Antibody replacements against a bacterial four helix bundle protein

The target, a bacterial four helix bundle protein: MFKFENLKVYQKALVFADIVYRITNSWPKQEIYGLTNQFRRAAISIALNIAEGSSRTNKDFSHFLSLARGSCFECVAILMIAKNQKLITNNQYLDIYGKCLEMSKMLSSLRTKINGN

The starting antibody Fv: VH: DVQLQESGPSLVKPSQTLSLTCSVTGDSVSRNFWSWIRKFPGNRLEYMGFVLNDEDKYYNPSLKSRISITRDTSKNQYYLDLNSVTTEDTATYYCANYPLTYWGQGTLVTVSA VL: DIVLTQSPATLSVTPGNSVSLSCRASQSVSIALHWYQQKSHESPRLLIKYAKDRESGIPSRFSGSGSGTDFTLSINSVETEDFGMYFCQQDFDNPYTFGGGTKLEIK

Structure prediction before any mutation:
């Protein structure tokens, strides 16, 4: 078992990616190489940046946690576009938004912890 | 630490609106998501909904248009309004944050003629 | 809606013995399954999040396992303070749902 597998924010990022795949499965096929691809890539990047950063020094890990947090912001931007294109319901929008916000706060807290606070 | 406290009537007549207040300390109502959950007789729990801000609210579809969750940032409170109640709405009502790490003590609301 | 089925409904145990509580989801919830304890006259208390991650302040005798549809809460060497109701909850999909609960009582 790799150490990053036990990080709470990593576990939440995996769940989030599963949710994004489930939601985008129902999107029109013309979005496969567009918004669907972009959303799935951003969602996966949260988990991948946490995992890669965990193998590095604390300074590098802090940088990768910042990249993961940036991927959360990218997911929110895509989510807002999806809402405007009527690809998701208002309930789906709020659910995903809340999960992104929670992960963003968890990533910021983790950065603070590894920087010696 | 975050603390939540429910308040409101313990008895409501059928067809009326059930109105509850959750008072929040240790966090700002404006900076988080705030939930309502209820526990029916027989130990069944139901997630009723949450509020992020005045325009962004999630409501359980089972409650349809009967539910409203609102907030008052100046008082650091948020509210539940459940319209047209019946005896089937008798339950203990809890306020909680999202993702349900902090809960209020719960308040029993009985709907009876 | 995702239905969470908890079994058994009631579990009688002598303090000091170990028990396992089951939660089965009607469809995959990945690891987005959380466990709560509720004692008489108290609000629910988060025990385990994301199937296996013990919340701060929760005794190490509590552990969780599973993913997808089948989840288990284990209590090693049950203490008298552990008696009460146990609920599983999923936040994988809307609406969020709870299991029907397992009552843990003294044998």
């Amino acid at each position: 078992m790799f150490k990053f597998e036990n990080l709470k924010v990593y576990q939440k990022a995996l769940v989030f990616a599963d949710i994004v795949y489930r939601i985008t499965n129902s999107w029109p096929k013309q979005e496969i190489y567009g918004l669907t691809n972009q959303f799935r890539r951003a969602a996966i990047s949260i988990a991948l940046n946490i995992a890669e950063g965990s193998s590095r020094t604390n300074k590098d890990f802090s940088h990768f946690l910042s990249l993961a947090r940036g991927s959360c912001f990218e997911c929110v931007a895509i989510l807002m576009i999806a809402k405007n294109q009527k690809l998701i319901t208002n309930n789906q929008y709020l659910d995903i938004y809340g999960k992104c916000l929670e992960m963003s706060k968890m990533l910021s807290s983790l950065r603070t912890k590894i920087n010696g606070n | 630490d975050v603390q939540l406290q429910e308040s409101g009537p313990s008895l409501v007549k059928p067809s009326q609106t059930l109105s509850l207040t959750c008072s929040v300390t240790g966090d700002s109502v404006s900076r988080n998501f705030w939930s309502w959950i209820r526990k029916f007789p027989g130990n069944r729990l139901e997630y009723m909904g949450f509020v992020l801000n005045d325009e962004d609210k999630y409501y359980n579809p089972s409650l349809k248009s009967r539910i409203s969750i609102t907030r008052d940032t100046s008082k650091n409170q948020y509210y539940l309004d459940l319209n047209s109640v019946t005896t089937e709405d008798t339950a203990t009502y809890y306020c909680a944050n999202y993702p349900l790490t902090y809960w209020g003590q719960g308040t029993l609301v009985t709907v009876s003629a | 809606d995702i239905v969470l089925t908890q079994s058994p409904a009631t579990l009688s145990v002598t303090p000091g013995n170990s028990v396992s509580l089951s939660c089965r989801a009607s469809q995959s919830v990945s690891i987005a399954l959380h466990w709560y304890q509720q004692k008489s006259h108290e609000s629910p208390r988060l025990l385990i999040k994301y199937a296996k991650d013990r919340e701060s302040g929760i005794p190490s005798r509590f552990s969780g396992s599973g993913s997808g549809t089948d989840f288990t809460l284990s209590i090693n060497s049950v203490e008298t303070e552990d008696f009460g109701m146990y609920f599983c909850q999923q936040d994988f999909d809307n609406p969020y749902t709870f299991g029907g609960g397992t009552k843990l009582e003294i044998k």

The site is almost entirely helical. The light chain faces target residues from K8 to R22 and also reaches D95 and K99, while the heavy chain lies along the target from N91 to K105. Numbering is sequential along each chain, not by an antibody scheme. Every structure and binding effect here is computed, not measured. Each mutant is built on and compared with the template, the best design so far.

Problem 1. Heavy-chain R31, in CDR-H1, hydrogen bonds through its backbone to target K105. Where does the R31S mutant land relative to the template? Solution. Far below it in predicted binding, with no reliable pose. Serine could make the same backbone bond, so that contact does not explain the drop. The template is unchanged.

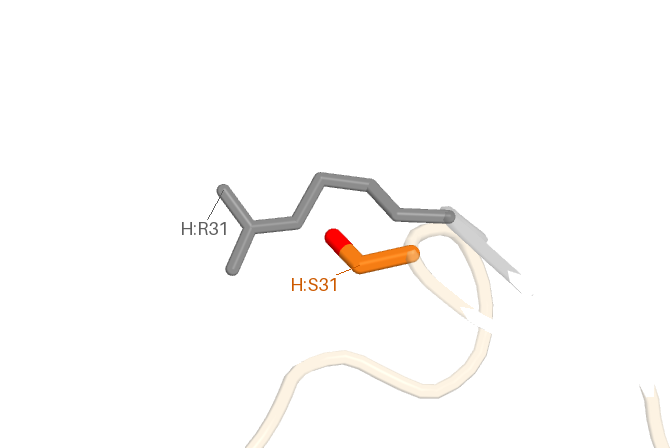
Heavy-chain R31S, with the old side chain gray and the new one orange; target residues, blue in close-ups, are too distant to appear here. Each close-up shows one of several predicted models, with close polar atoms joined by dashes; the text goes by what most predictions agree on, which may be fewer bonds.

Problem 2. Heavy-chain P99, in CDR-H3, rests against target E102. Would P99A be a step backward? Solution. Yes, predicted binding worsens greatly, and the antibody's placement becomes uncertain. Proline's ring restricts the backbone, so it may shape the loop as well as supply contact. Proline stays.

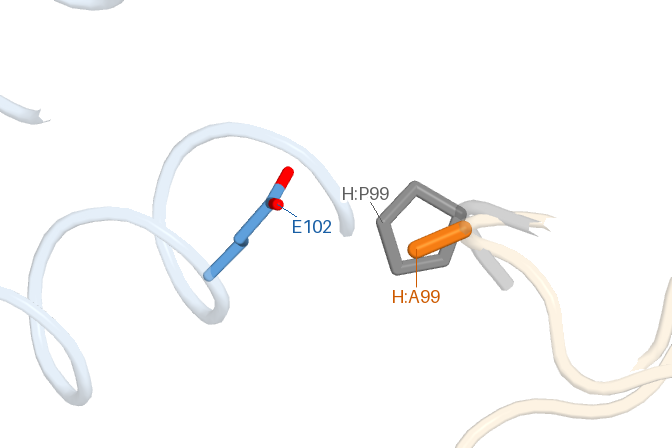
Heavy-chain P99A beside target E102.

Problem 3. Light-chain D53, in CDR-L2, only grazes target K8 and Q11. Does D53T raise, lower or preserve binding? Solution. It raises predicted binding, and this mutant becomes the template. Threonine sits against target K8 and hydrogen bonds to Q11, probably because its methyl and hydroxyl suit a lysine stem and an amide. Elsewhere, heavy-chain N32 gains a hydrogen bond to target K105, light-chain Y50 loses one to target K12, and light-chain D93 now lies near the similarly charged target D95.

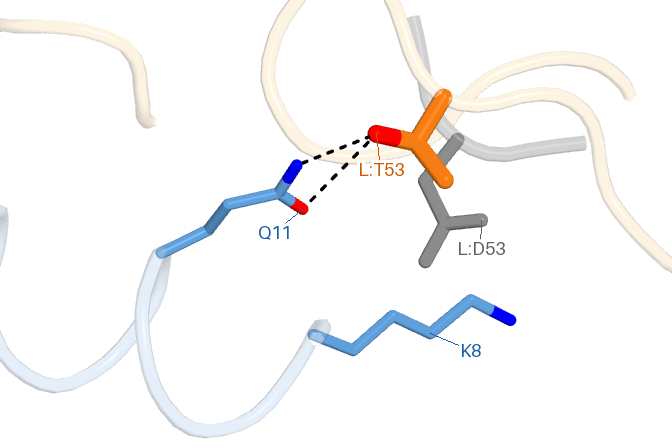
Light-chain D53T with target K8 and Q11.

Problem 4. In CDR-L1, light-chain S28 has no consistent target contact, while light-chain I31 lies against target Q11 and V15. Will the target be bound less tightly after S28A and I31Y together? Solution. Yes, less tightly in the prediction, and neither is kept. Alanine finds no regular partner, and tyrosine merely brushes target V15. The ring may fit poorly where isoleucine fits well, though the two replacements are not tested separately.

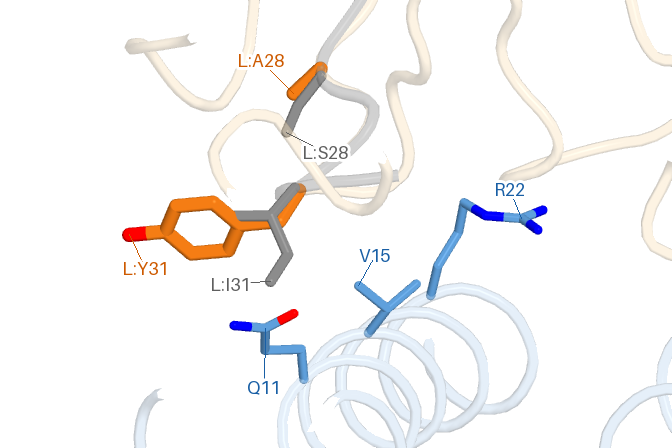
Light-chain S28A and I31Y with target Q11, V15 and R22.

Problem 5. Heavy-chain R31 still bonds through its backbone to target K105 in the template carrying light-chain D53T. True or false: heavy-chain R31S weakens binding here. Solution. False; predicted binding is roughly equal, and the template stands. Serine keeps the backbone bond. The contrast with mutant 1 suggests that light-chain T53 makes the interface more tolerant of this replacement.

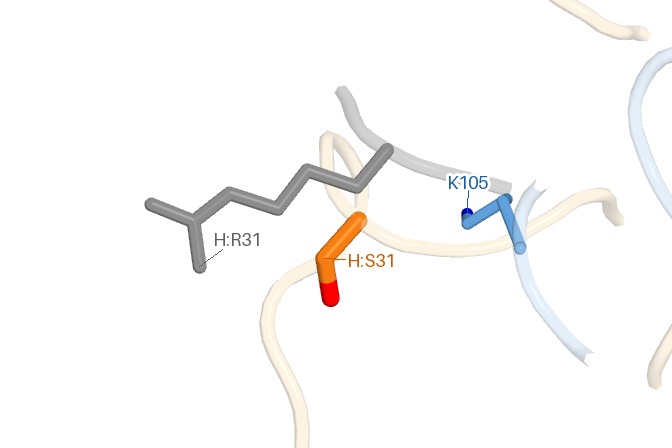
Heavy-chain R31S beside target K105.

Problem 6. Light-chain N94, in CDR-L3, now only skims target N91, Q92 and D95. Where does N94T land relative to the template? Solution. Above it in predicted binding, so N94T is carried forward. Threonine settles against target D95, perhaps because its branched side chain offers contact surface close to the backbone.

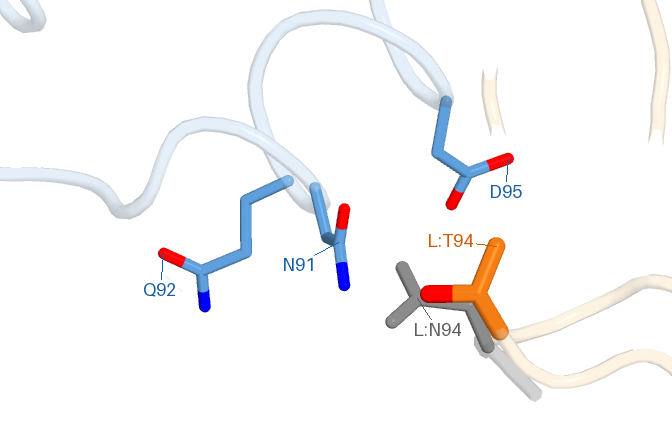
Light-chain N94T with target N91, Q92 and D95.

Problem 7. Light-chain F92, in CDR-L3, nestles among target V15, D18, I19 and R22. Would F92R be a step backward? Solution. Yes, a large predicted one, with no dependable pose. Although arginine could pair with target D18, its charge probably suits neither the target's nonpolar V15 and I19 nor its positive R22. Phenylalanine stays.

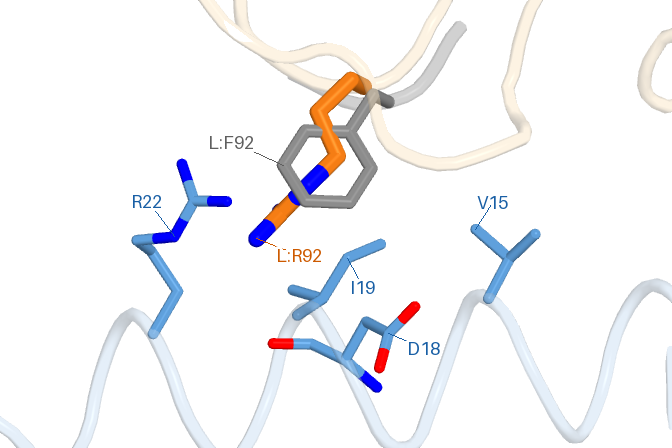
Light-chain F92R with target V15, D18, I19 and R22.

Problem 8. Heavy-chain Y98, in CDR-H3, lightly contacts target D95, G98, K99 and E102. Consider Y98R. Does it raise, lower or preserve binding? Solution. It lowers predicted binding sharply and is discarded. No clear bound arrangement emerges despite the nearby target acids. Tyrosine may matter more than its light contacts suggest.

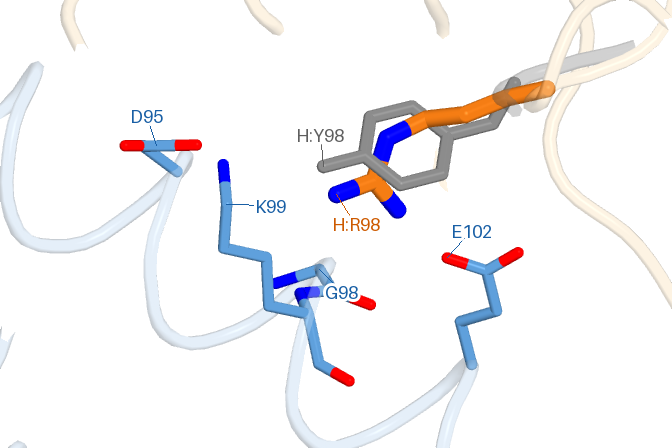
Heavy-chain Y98R with target D95, G98, K99 and E102.

Problem 9. The same heavy-chain Y98, skirting target D95, G98, K99 and E102, now becomes leucine. Will the target be bound less tightly after Y98L? Solution. Yes, far less tightly by prediction, again without a trustworthy pose. Since both a charged and a nonpolar replacement fail, tyrosine's flat ring or hydroxyl may be needed, possibly to support the loop. Tyrosine stays.

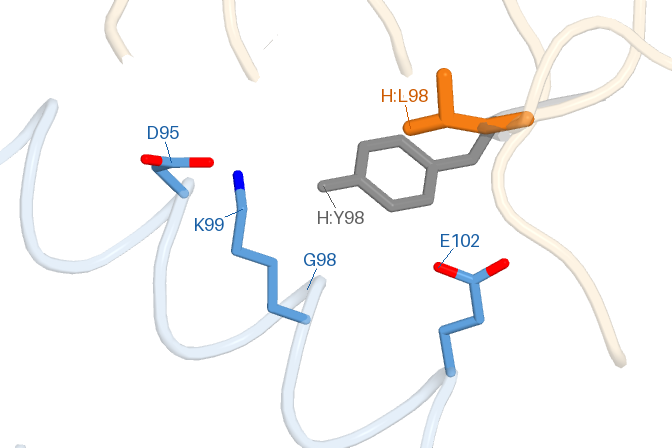
Heavy-chain Y98L with target D95, G98, K99 and E102.

Problem 10. Heavy-chain D56, in CDR-H2, leans on target L94. True or false: the D56S mutant binds less tightly than the template. Solution. True; it is predicted to bind far less tightly and is dropped. Serine makes no lasting target contact, and the antibody shifts position. Aspartate may help set the docking geometry, though its contact with leucine hardly explains so large a loss.

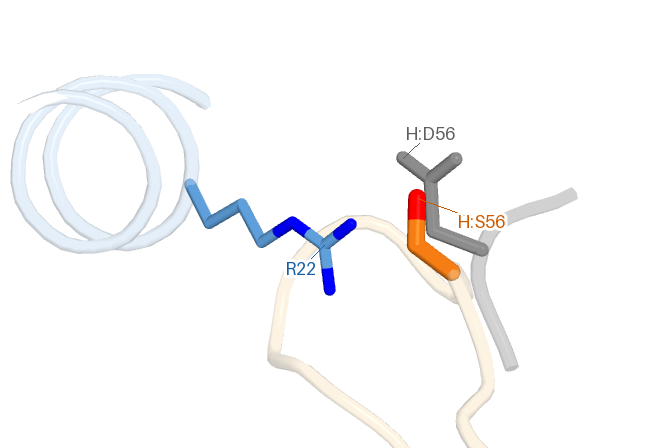
Heavy-chain D56S with target R22.

Problem 11. Light-chain S30, in CDR-L1, touches and hydrogen bonds to target D18. Where does S30R land relative to the template? Solution. Below it in computed binding, so serine stays. Arginine lies against target D18 and forms a salt bridge with it, but light-chain F92 loses contact with that residue. The bulk may disturb the local fit more than the charge pair repays.

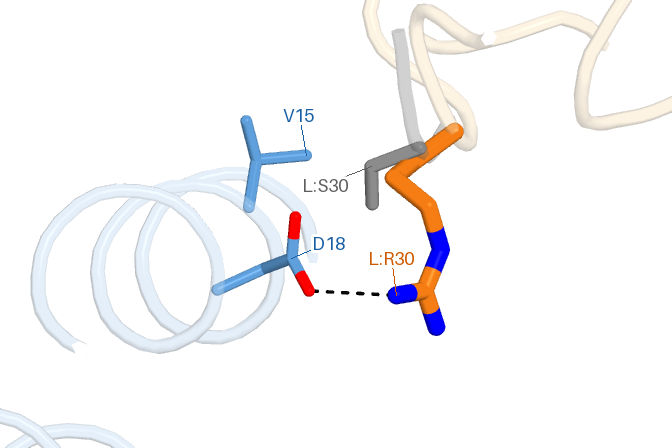
Light-chain S30R with target V15 and D18.

Problem 12. Light-chain F92 covers target V15, D18, I19 and R22. Would F92M be a step backward? Solution. No, the prediction is more like standing still, and the template is retained. Methionine keeps these contacts except target V15. Light-chain S28 gains hydrogen bonds to target R22, while light-chain S30 loses its bond to target D18. Taken with mutant 7, this suggests that nonpolar bulk matters here more than aromaticity.

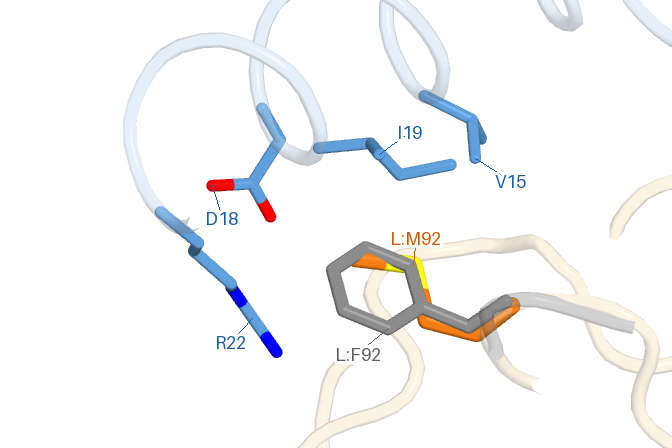
Light-chain F92M with target V15, D18, I19 and R22.

Problem 13. Light-chain K52, in CDR-L2, scarcely reaches target M1, and light-chain D93, in CDR-L3, lies near target D95. Do K52R and D93Q together raise, lower or preserve binding? Solution. They raise predicted binding, and both enter the template. Arginine rests on target M1 and hydrogen bonds to the target's N6 and E5 backbone. Glutamine makes only glancing contact with target R22 and D95. The gain could come from arginine's broad hydrogen-bonding group, relief of charge repulsion, or both.

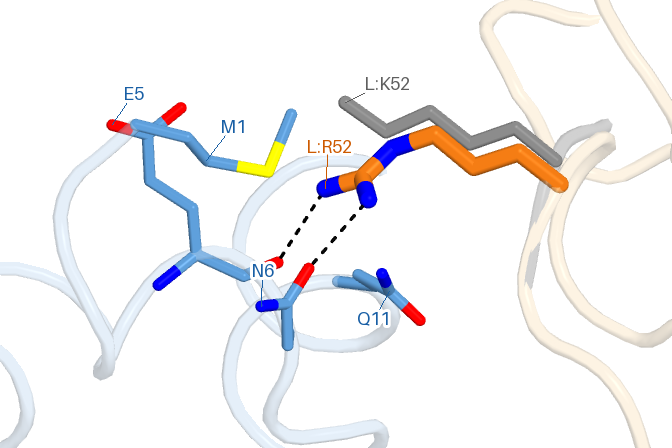
Light-chain K52R with target M1, E5, N6 and Q11.

Problem 14. Heavy-chain V29, in CDR-H1, has no regular target contact, while light-chain T53 touches target K8 and hydrogen bonds to Q11. Will the target be bound less tightly after heavy-chain V29I and light-chain T53D? Solution. Yes, modelled binding weakens, and neither is kept. Isoleucine also lacks a target partner. Aspartate forms a salt bridge with target K8, but the bond to target Q11 goes, as do light-chain R52's contacts. Mutant 3 points to losing threonine as the likely cause, although the heavy-chain replacement may contribute.

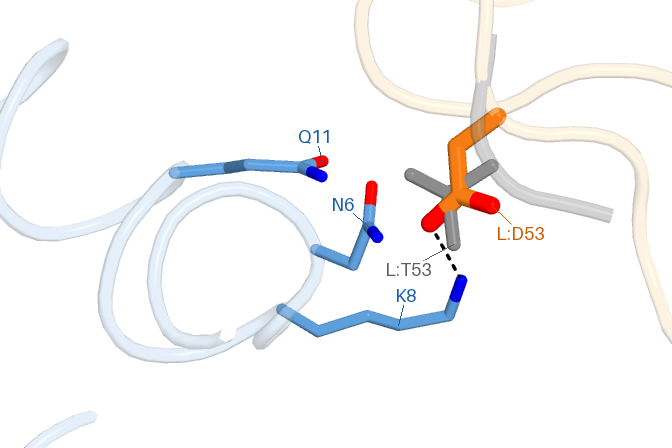
Light-chain T53D with target N6, K8 and Q11.

Problem 15. Light-chain D91, in CDR-L3, makes a backbone hydrogen bond to target K99. True or false: the D91L mutant binds less tightly than the template. Solution. True; predicted binding is much weaker, so aspartate stays. The backbone bond survives, but light-chain Y50 loses target K8, and light-chain R52 loses target M1 and E5. Aspartate may help position the neighbouring loop in a way that nonpolar leucine cannot.

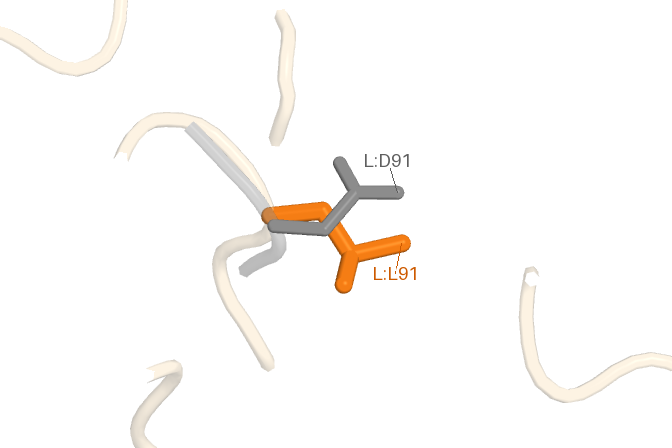
Light-chain D91L, with no target residue near enough to draw.

Problem 16. In CDR-H2, heavy-chain K57 brushes target L94, and heavy-chain Y58 lies across target N91 and L94. Where does the mutant with K57H and Y58T land relative to the template? Solution. Below it in predicted binding, and neither replacement is adopted. Histidine only grazes target N91 and L94, and threonine keeps just N91. Losing the ring's cover over the leucine is a plausible cause, but the two effects cannot be separated.

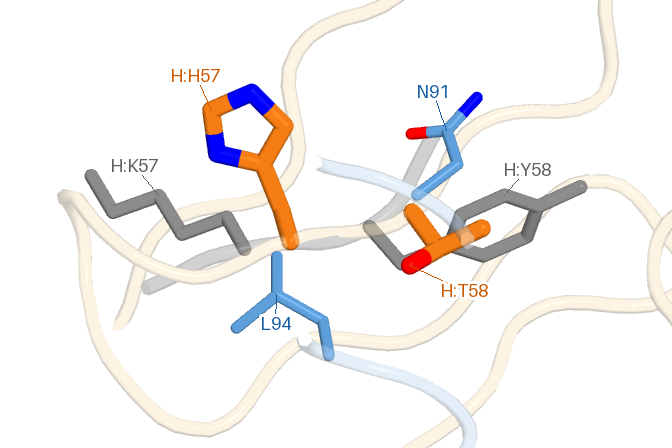
Heavy-chain K57H and Y58T with target N91 and L94.

The best design carries light-chain K52R, D53T, D93Q and N94T. It has a confidently modelled interface and is predicted to bind far better than the start.

Its sequence: VH: DVQLQESGPSLVKPSQTLSLTCSVTGDSVSRNFWSWIRKFPGNRLEYMGFVLNDEDKYYNPSLKSRISITRDTSKNQYYLDLNSVTTEDTATYYCANYPLTYWGQGTLVTVSA VL: DIVLTQSPATLSVTPGNSVSLSCRASQSVSIALHWYQQKSHESPRLLIKYARTRESGIPSRFSGSGSGTDFTLSINSVETEDFGMYFCQQDFQTPYTFGGGTKLEIK

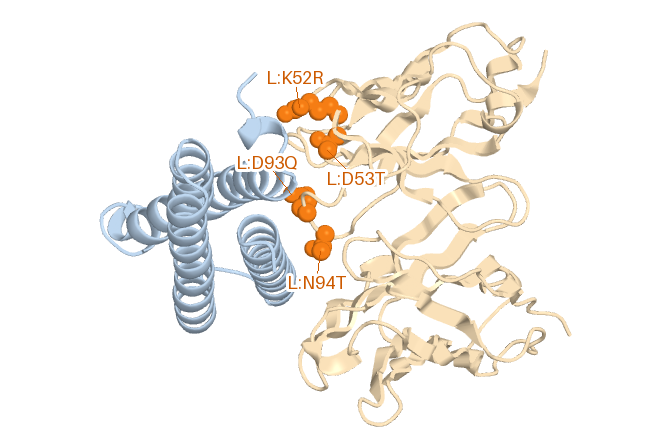
The final complex, with the target pale blue, the antibody pale orange and side chains that differ from the start as orange spheres.

Along the target's N-terminal helix, the predictions favor nonpolar packing bordered by hydrogen bonds. Light-chain 92 takes phenylalanine or methionine against target I19, light-chain I31 covers target V15, and the small light-chain S30 bonds to target D18. Threonine is favored at light-chain 53, against target K8 and Q11, and at light-chain 94, against target D95 on the C-terminal helix. Light-chain R52, reaching the target's N-terminus, and neutral light-chain Q93 are favored as a pair.

Along that C-terminal helix, the predictions favor keeping heavy-chain D56, Y98 and P99, light-chain D91, and probably the ring of heavy-chain Y58. Heavy-chain F33, F50 and L52 and light-chain Y96 also line this face, but are untested. The predictions disfavor arginine at light-chain 30 or 92, arginine or leucine at heavy-chain 98, and leucine at light-chain 91. Although this site is rich in charges, they favor a close fit over a new salt bridge that costs neighbouring contacts.